Client: The target is the bacterial [ribosomal protein bS18]-alanine N-acetyltransferase.

Target sequence: MTQVKDLELRVLVPADAPDLAALEAAVFDNVWDEQRFFTLLGQGSFIAVGAFQGNALCGYITAYSMGGEAEIVNLAVRQDLRRQAVGGTMLNCFLDRCRMIGVGRVVLDVRRGNRPALALYARCGFMQVGLRKKYYADSGEDALILERFL

Starting minibinder sequence: SLDLPLVAEIVVPVAKKVYPQVENYSTMLEALEYLIDVLNEHGIDKNKNTKKDKIFFFILLYDKIQEVKAEAAQ

Computed backbone of the complex, before any changes:
Amino acid sequence: MTQVKDLELRVLVPADAPDLAALEAAVFDNVWDEQRFFTLLGQGSFIAVGAFQGNALCGYITAYSMGGEAEIVNLAVRQDLRRQAVGGTMLNCFLDRCRMIGVGRVVLDVRRGNRPALALYARCGFMQVGLRKKYYADSGEDALILERFL
Amino acid sequence: SLDLPLVAEIVVPVAKKVYPQVENYSTMLEALEYLIDVLNEHGIDKNKNTKKDKIFFFILLYDKIQEVKAEAAQ
């Protein structure tokens, strides 16, 4: 697995809303628009970490925290940078941020058939703790519930 | 017009996260008034009423509860 040497990670701020919305729309069908991201990036319980190549946003993680727990909403890497350890680097940065703000547990739902994501989360210490049958309406695919304690 | 079932779908998960640390119902009333205001401002497309739409409002409601709670403690 090739690593990107000039990758810069940082917490996203409201000024990043246009770039974040654009990348989300390029990767997912069910998206928050720019106005919603601008609002969310100003909220204390919203967590967003971005990966940058130069000034270009090339990946992100969005999550929210409540009561010492966080749930990952989306993890995206721009298609041309996949398999270059961007996902793992972002996820480790996100987990460090979670520790800094007192999060003790991170959870997420992921498609049962998403082998690359499952491998990524497993390498980063997540464990399967449940399953939601026929969770994804488009495919009828099960979701795996993954968890990591911090 | 106000969609009470939708309001409940937002409020219940957040209430589970803040209970029992929310000490008085006046904090919840102020946060609920705020939620109604943001629902009216942002709108909800009933054809796109998804988990992600609800998470947006979870975050706003939760943070408002924390804000009101912190102000009451001053």

Consultant: All structures and effects on binding here are a prediction model's presumably sensible guesses, not measurements.

Client: The first design is G43->Y + K52->W. Binder G43 has no stable target contact, while K52, in helix 3, forms a salt bridge with target E24 and lies against N30, V31 and W32. What happens?

Consultant: Predicted binding is reduced. Binder W52 keeps a backbone hydrogen bond to target W32 and touches V73, while Y43's backbone bonds to target R36. The E24 bridge disappears, as do binder K51's bridges to target E71 and D109. Those losses may outweigh the new contacts, though neither mutation is isolated. The start remains the parent sequence.

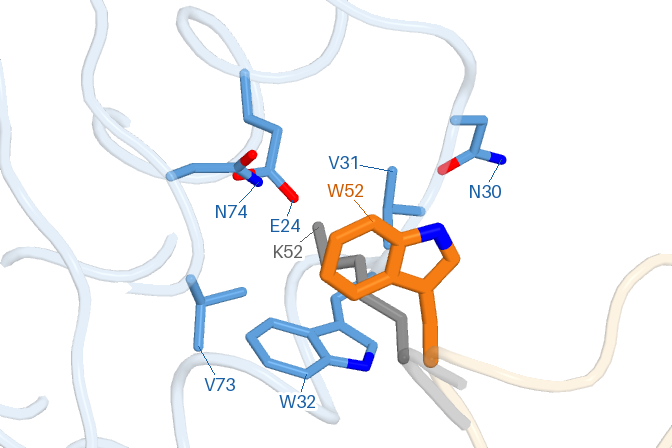
K52->W near target E24, N30, V31 and W32, with the old side chain gray, the new one orange and target residues blue. These views use one predicted model apiece and draw its polar contacts as dashes; the discussion ignores those that don't recur across predictions.

Client: What about N40->D, in binder helix 2, where the asparagine makes no lasting contact with the target?

Consultant: It is predicted to boost binding, and D40 enters the parent sequence. The aspartate makes no lasting contact either, so contacts don't explain the gain.

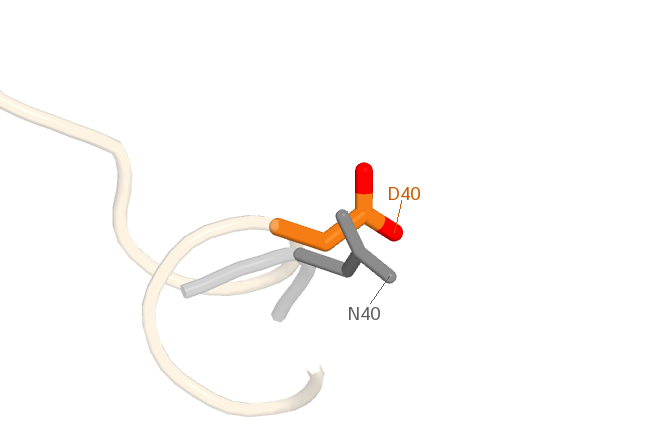
N40->D, with no target residue near enough to draw.

Client: And Y25->K + D40->N? Both sit in helix 2, and neither consistently touches the target.

Consultant: The predicted effect is negative, so D40 stays. Neither replacement engages the target, and binder K52 loses a contact with target V73. Undoing the helpful N40->D could be enough to account for this.

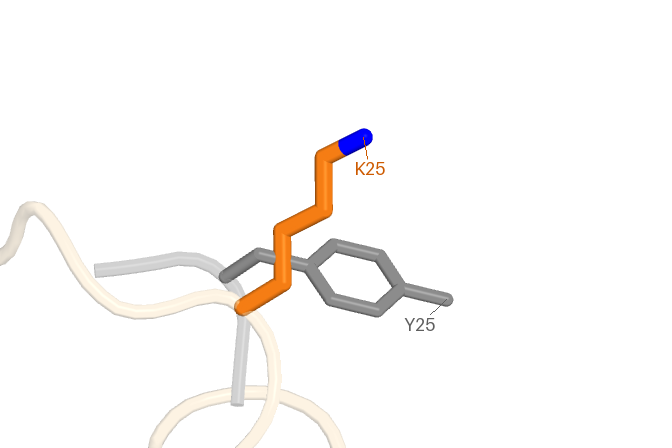
Y25->K, with no target residue in drawing range.

Client: Binder F57, in helix 3, only grazes target R36. How does F57->E fare?

Consultant: It is expected to hurt badly. Binder E57 finds no stable partner, the binder shifts position, and its K52 leaves target V73. The phenylalanine may support the binder's own fold, a job that a charged side chain would do poorly.

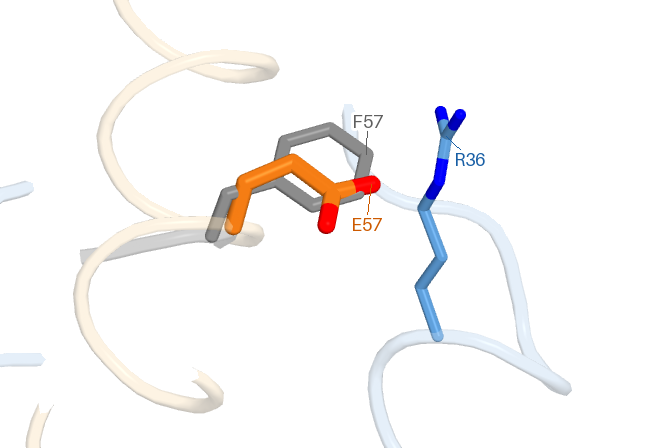
F57->E beside target R36.

Client: Next is K51->F + Y62->R, in helix 3. Binder K51 pairs with target E71 and D109, though near the like-charged R132. Binder Y62 rests against target S45 and M66 and hydrogen-bonds to the G67 backbone.

Consultant: Predicted binding is greatly reduced. F51 merely brushes target Y135, while R62 keeps target M66 and bonds to the S65 backbone. Binder H42 gains contacts with target Q35, R36 and T39, apparently too little to offset the lost salt bridges and tyrosine ring. Either mutation could be responsible.

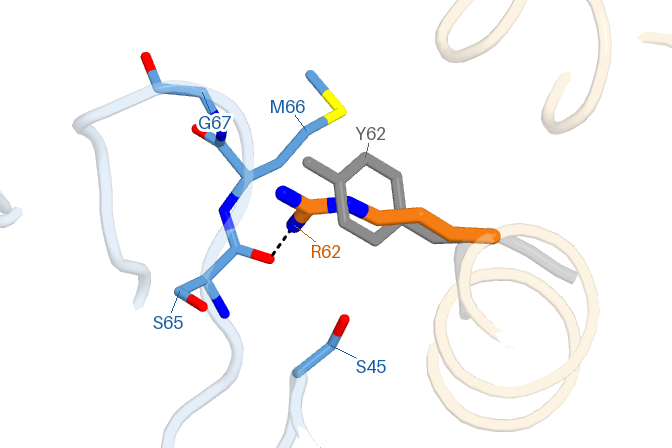
Y62->R among target S45, S65, M66 and G67.

Client: What of F56->S + Y62->F? Binder F56, in helix 3, lies against target R36, T39 and L40, and Y62 has the contacts just described.

Consultant: This pair is predicted to diminish binding sharply. S56 touches target W32 and L40 and hydrogen-bonds to R36, but loses T39. F62 retains target S45 and M66 but lacks the hydroxyl for bonding to G67. Serine probably leaves much of the ring's space unfilled, although both mutations may contribute.

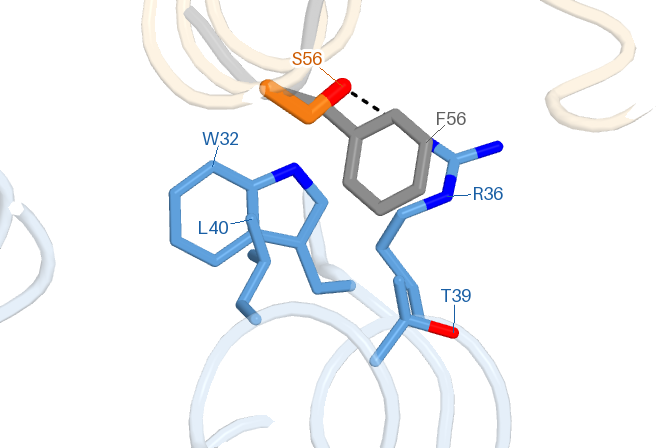
F56->S with target W32, R36, T39 and L40.

Client: Binder L60, also in helix 3, touches target Q43. What does L60->Y do?

Consultant: It is expected to hurt. Y60 contacts target T39 instead. Binder L32 and D63 gain contacts with target M66 and Q43 respectively, but D63 loses part of its hold on target S45, and binder K51 loses target E71. The larger ring may nudge the helix out of its preferred fit.

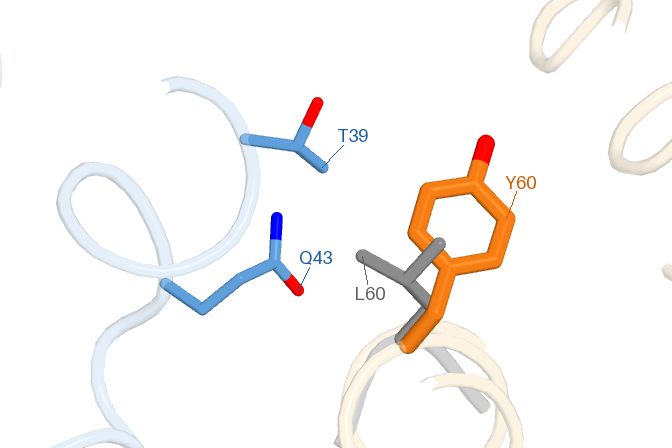
L60->Y near target T39 and Q43.

Client: How about E23->D + N49->L? Both are binder loop residues without regular target contacts.

Consultant: Predicted binding is greatly improved, and both mutations join the parent sequence. Neither new residue engages the target. Elsewhere, binder L4 now meets target R36, M28 meets target M66 and D63 meets target Q43, while K51's bridge to target E71 is lost. The altered loops may seat the helices better, but the credit can't be divided.

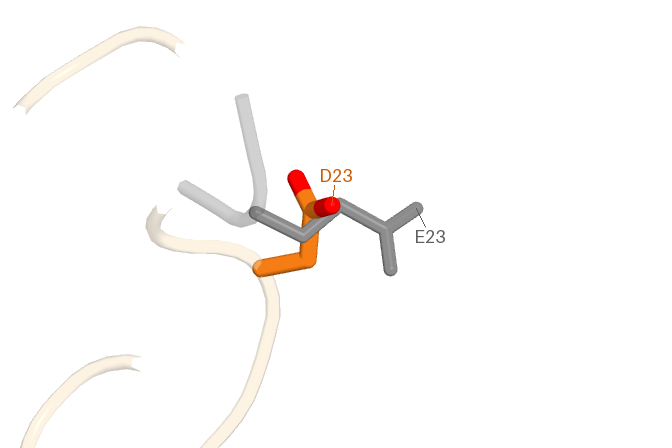
E23->D, with the old binder overlaid on the new pose and no target residue close enough to show.

Client: Now L2->F + F56->N. Binder L2, in the N-terminal loop, leans on target R36, and F56 covers target R36, T39 and L40.

Consultant: The predicted effect is strongly negative. F2 still meets target R36, but N56 only skims target W32, R36 and L40, and binder D53 loses its salt bridge to R36. A small polar residue again seems a poor substitute for F56, though it isn't changed alone.

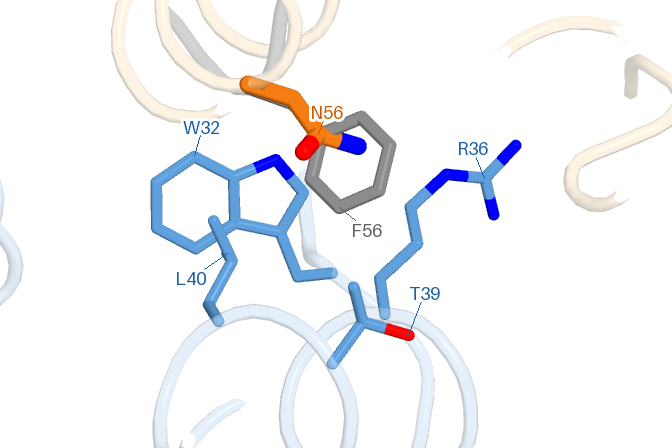
F56->N amid target W32, R36, T39 and L40.

Client: E9->R reverses a charge in binder helix 1, at a position with no persistent target contact. What is the prediction?

Consultant: Predicted binding is essentially unchanged, and the parent sequence keeps E9. Arginine finds no partner on the target either, which probably explains the indifference.

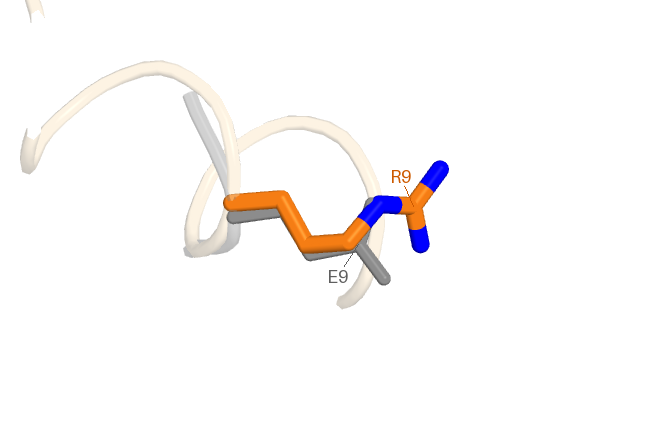
E9->R, with no target residue nearby to draw.

Client: Binder Y25 now lightly touches target M66. What about Y25->M?

Consultant: The predicted effect is neutral, so Y25 stays. Methionine settles more fully against target M66, but this extra nonpolar contact apparently adds little.

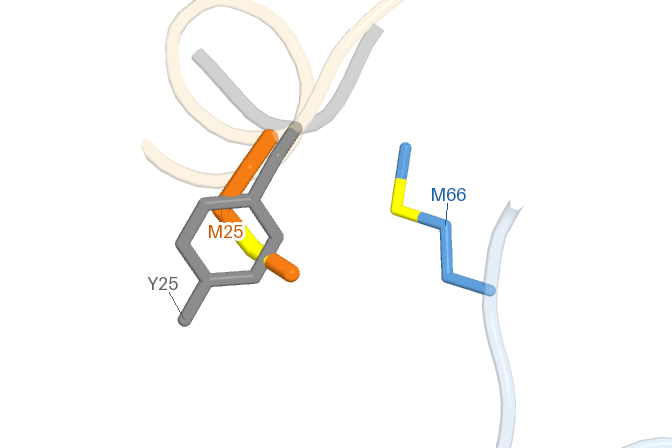
Y25->M next to target M66.

Client: Binder D63, in helix 3, touches target Q43 and S45, and hydrogen-bonds to the S45 side chain and the G44 and S45 backbone. What follows from D63->A?

Consultant: It is predicted to diminish binding. Alanine only brushes target Q43, and binder L60 loses that residue, although K51 regains its bridge to target E71. A carboxylate can accept hydrogen bonds from backbone amides and a serine hydroxyl. A methyl group cannot, which likely explains the cost.

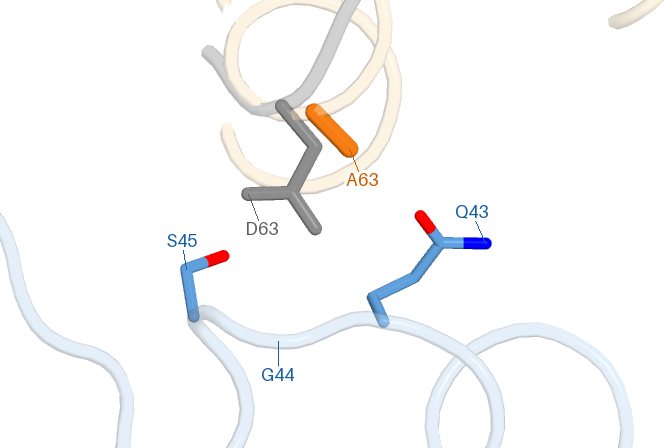
D63->A beside target Q43, G44 and S45.

Client: Consider F58->Y + I59->K, in helix 3. Binder F58 sits against target Y64 and M66, and I59 among target L40, Q43, F46 and Y64.

Consultant: These are expected to hurt severely. The binder shifts, with K59 forming a salt bridge to target D109 and touching Y135, which Y58 just grazes. Binder L4 and M28 lose their contacts with target Q35, R36 and M66. Burying a charge in isoleucine's largely hydrophobic site is probably too costly, though Y58 may contribute.

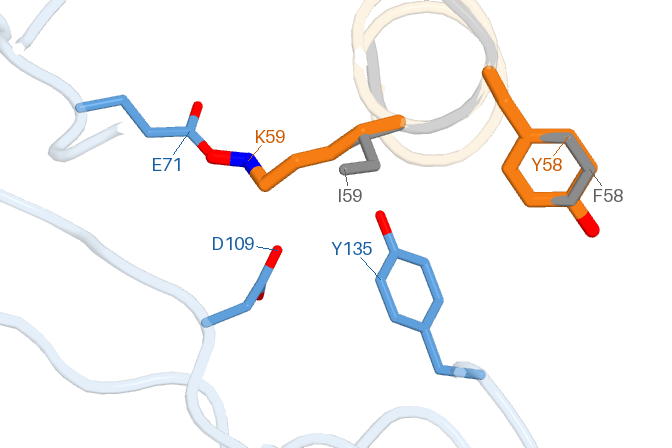
F58->Y + I59->K with target E71, D109 and Y135, the old binder overlaid on the new pose.

Client: What does L2->D do, given that binder L2 rests on target R36?

Consultant: It is expected to make little difference, and L2 stays. D2 forms a salt bridge with target R36, but binder D53 loses its own bridge and L4 its contact with that arginine. It looks like an even exchange of partners.

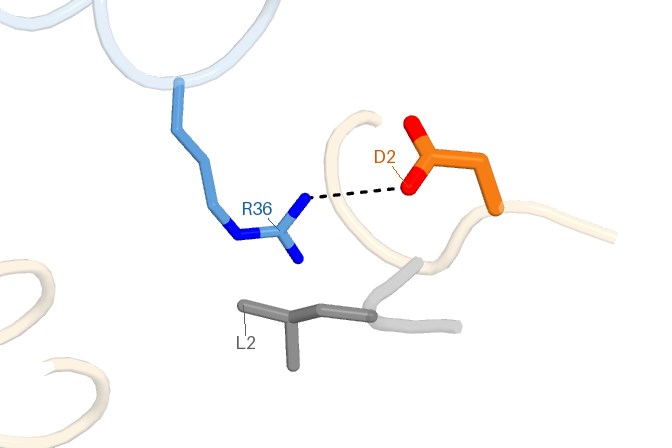
L2->D near target R36, with the old binder superimposed on the new pose.

Client: And N24->D + Y25->K? Binder N24, in a loop, and its neighbor Y25 both just reach target M66.

Consultant: Predicted binding is about the same, so neither is adopted. Both still skim target M66, and K25 also grazes target E71, probably too lightly to matter. This hints that losing D40 was the trouble in Y25->K + D40->N.

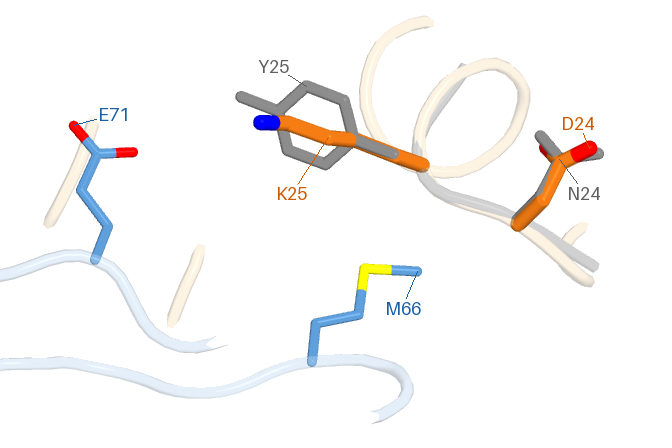
N24->D + Y25->K near target M66 and E71.

Client: How does F56->Y + I59->M fare? Binder F56 contacts target R36, T39 and L40, and I59 contacts target L40, Q43, F46 and Y64.

Consultant: Predicted binding is much reduced. Y56 loses target T39 and M59 loses target Q43, though their other partners remain. Binder F58 also loses target M66, L60 loses target Q43, and D63 its bond to the target G44 backbone. Both mutations are conservative, so exact shape seems to matter at one or both positions.

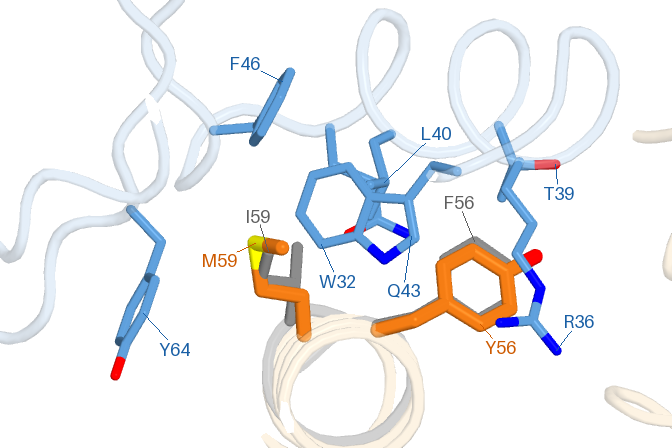
F56->Y + I59->M among target R36, T39, L40, Q43, F46 and Y64.

Client: What about L4->F + D63->T? Binder L4, in helix 1, lies against target Q35 and R36, while D63 bonds to target G44 and S45.

Consultant: The predicted effect is negative. F4 keeps leucine's partners, and binder F56 gains target W32. T63 touches target Q43 and hydrogen-bonds to S45, but the bonds to the target backbone are gone. Their loss is the likelier cause, in line with D63->A.

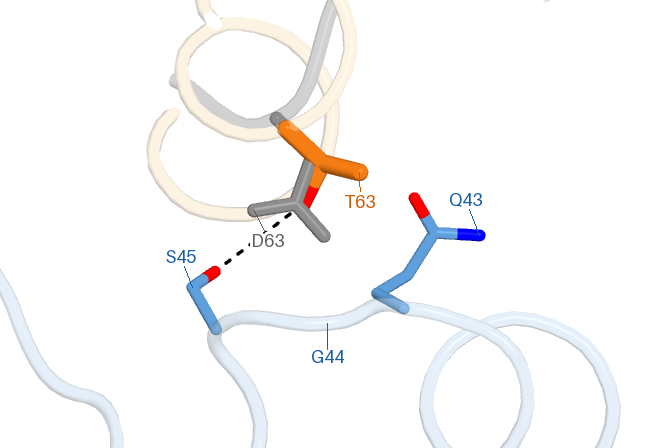
D63->T alongside target Q43, G44 and S45.

Client: Binder F58 lies on target Y64 and M66. What happens with F58->M?

Consultant: Predicted binding is roughly unchanged, and F58 stays. Methionine reaches the same partners, suggesting that a flexible nonpolar chain can stand in for the ring. Binder Y62 gains a bond to the target G67 backbone, while M28 loses target M66.

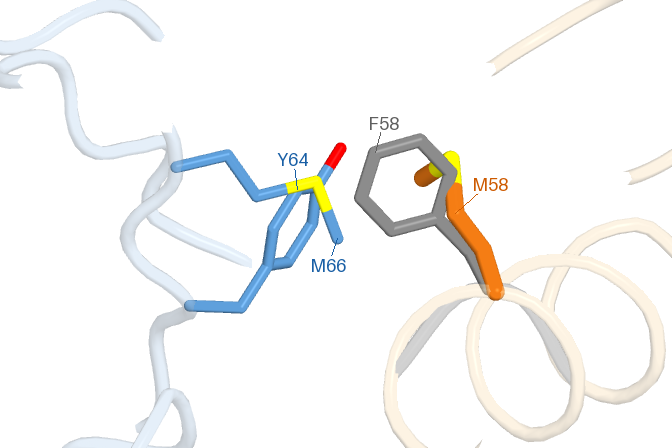
F58->M against target Y64 and M66.

Client: Binder I55, in helix 3, nestles among target W32, Y64 and V73. And I55->F?

Consultant: It is predicted to diminish binding greatly. F55 touches the same residues, and binder F56 even gains target W32, so contacts alone don't explain the drop. The rigid ring may be too bulky for a space that suits isoleucine.

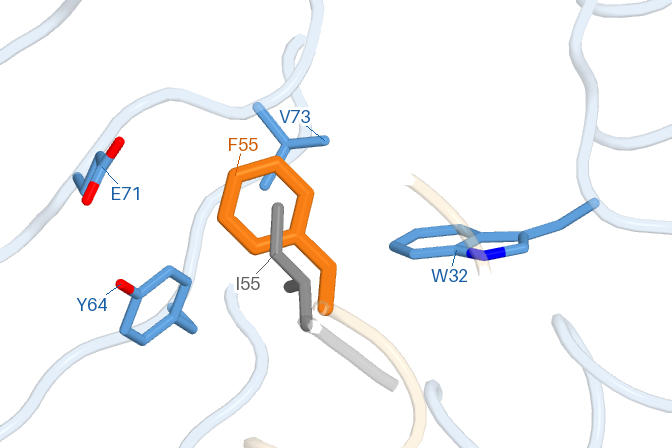
I55->F surrounded by target W32, Y64, E71 and V73.

Client: Which design comes out best overall?

Consultant: The one carrying E23->D + N40->D + N49->L, whose predicted binding is greatly improved over the start, with a confidently modelled interface.

Its sequence is: SLDLPLVAEIVVPVAKKVYPQVDNYSTMLEALEYLIDVLDEHGIDKNKLTKKDKIFFFILLYDKIQEVKAEAAQ

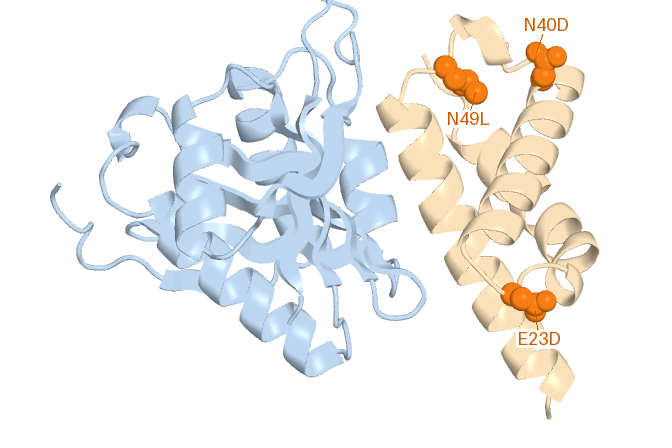
The whole final complex, with the target pale blue, the binder pale orange and side chains that differ from the start as orange spheres.

Client: So what does this target want from a binder?

Consultant: The predictions favor a closely fitted hydrophobic face on binder helix 3. That means a branched aliphatic I55 against target W32, Y64 and V73, an aromatic F56 against target R36, T39 and L40, and an aliphatic I59 against target L40, Q43, F46 and Y64. Binder position 58 accepts phenylalanine or methionine, and Y62 lays its ring against target S45 and M66.

Around that face, the favored design has polar anchors. Binder D63 bonds to the target's G44 and S45 loop, and binder K51, K52 and D53 form salt bridges with target D109, E24 and R36 respectively. Of these, only D63 is changed on its own, so its case is the clearest.

The predictions disfavor phenylalanine at binder position 55, glutamate at 57, tyrosine at 60 and alanine at 63. They also disfavor the paired mutations that replace K51, K52, F56, I59 or Y62, even conservatively. The predicted gains come from D40 and the D23 and L49 pair, none in steady contact with the target, so the favored approach is to preserve helix 3 and vary the scaffold around it.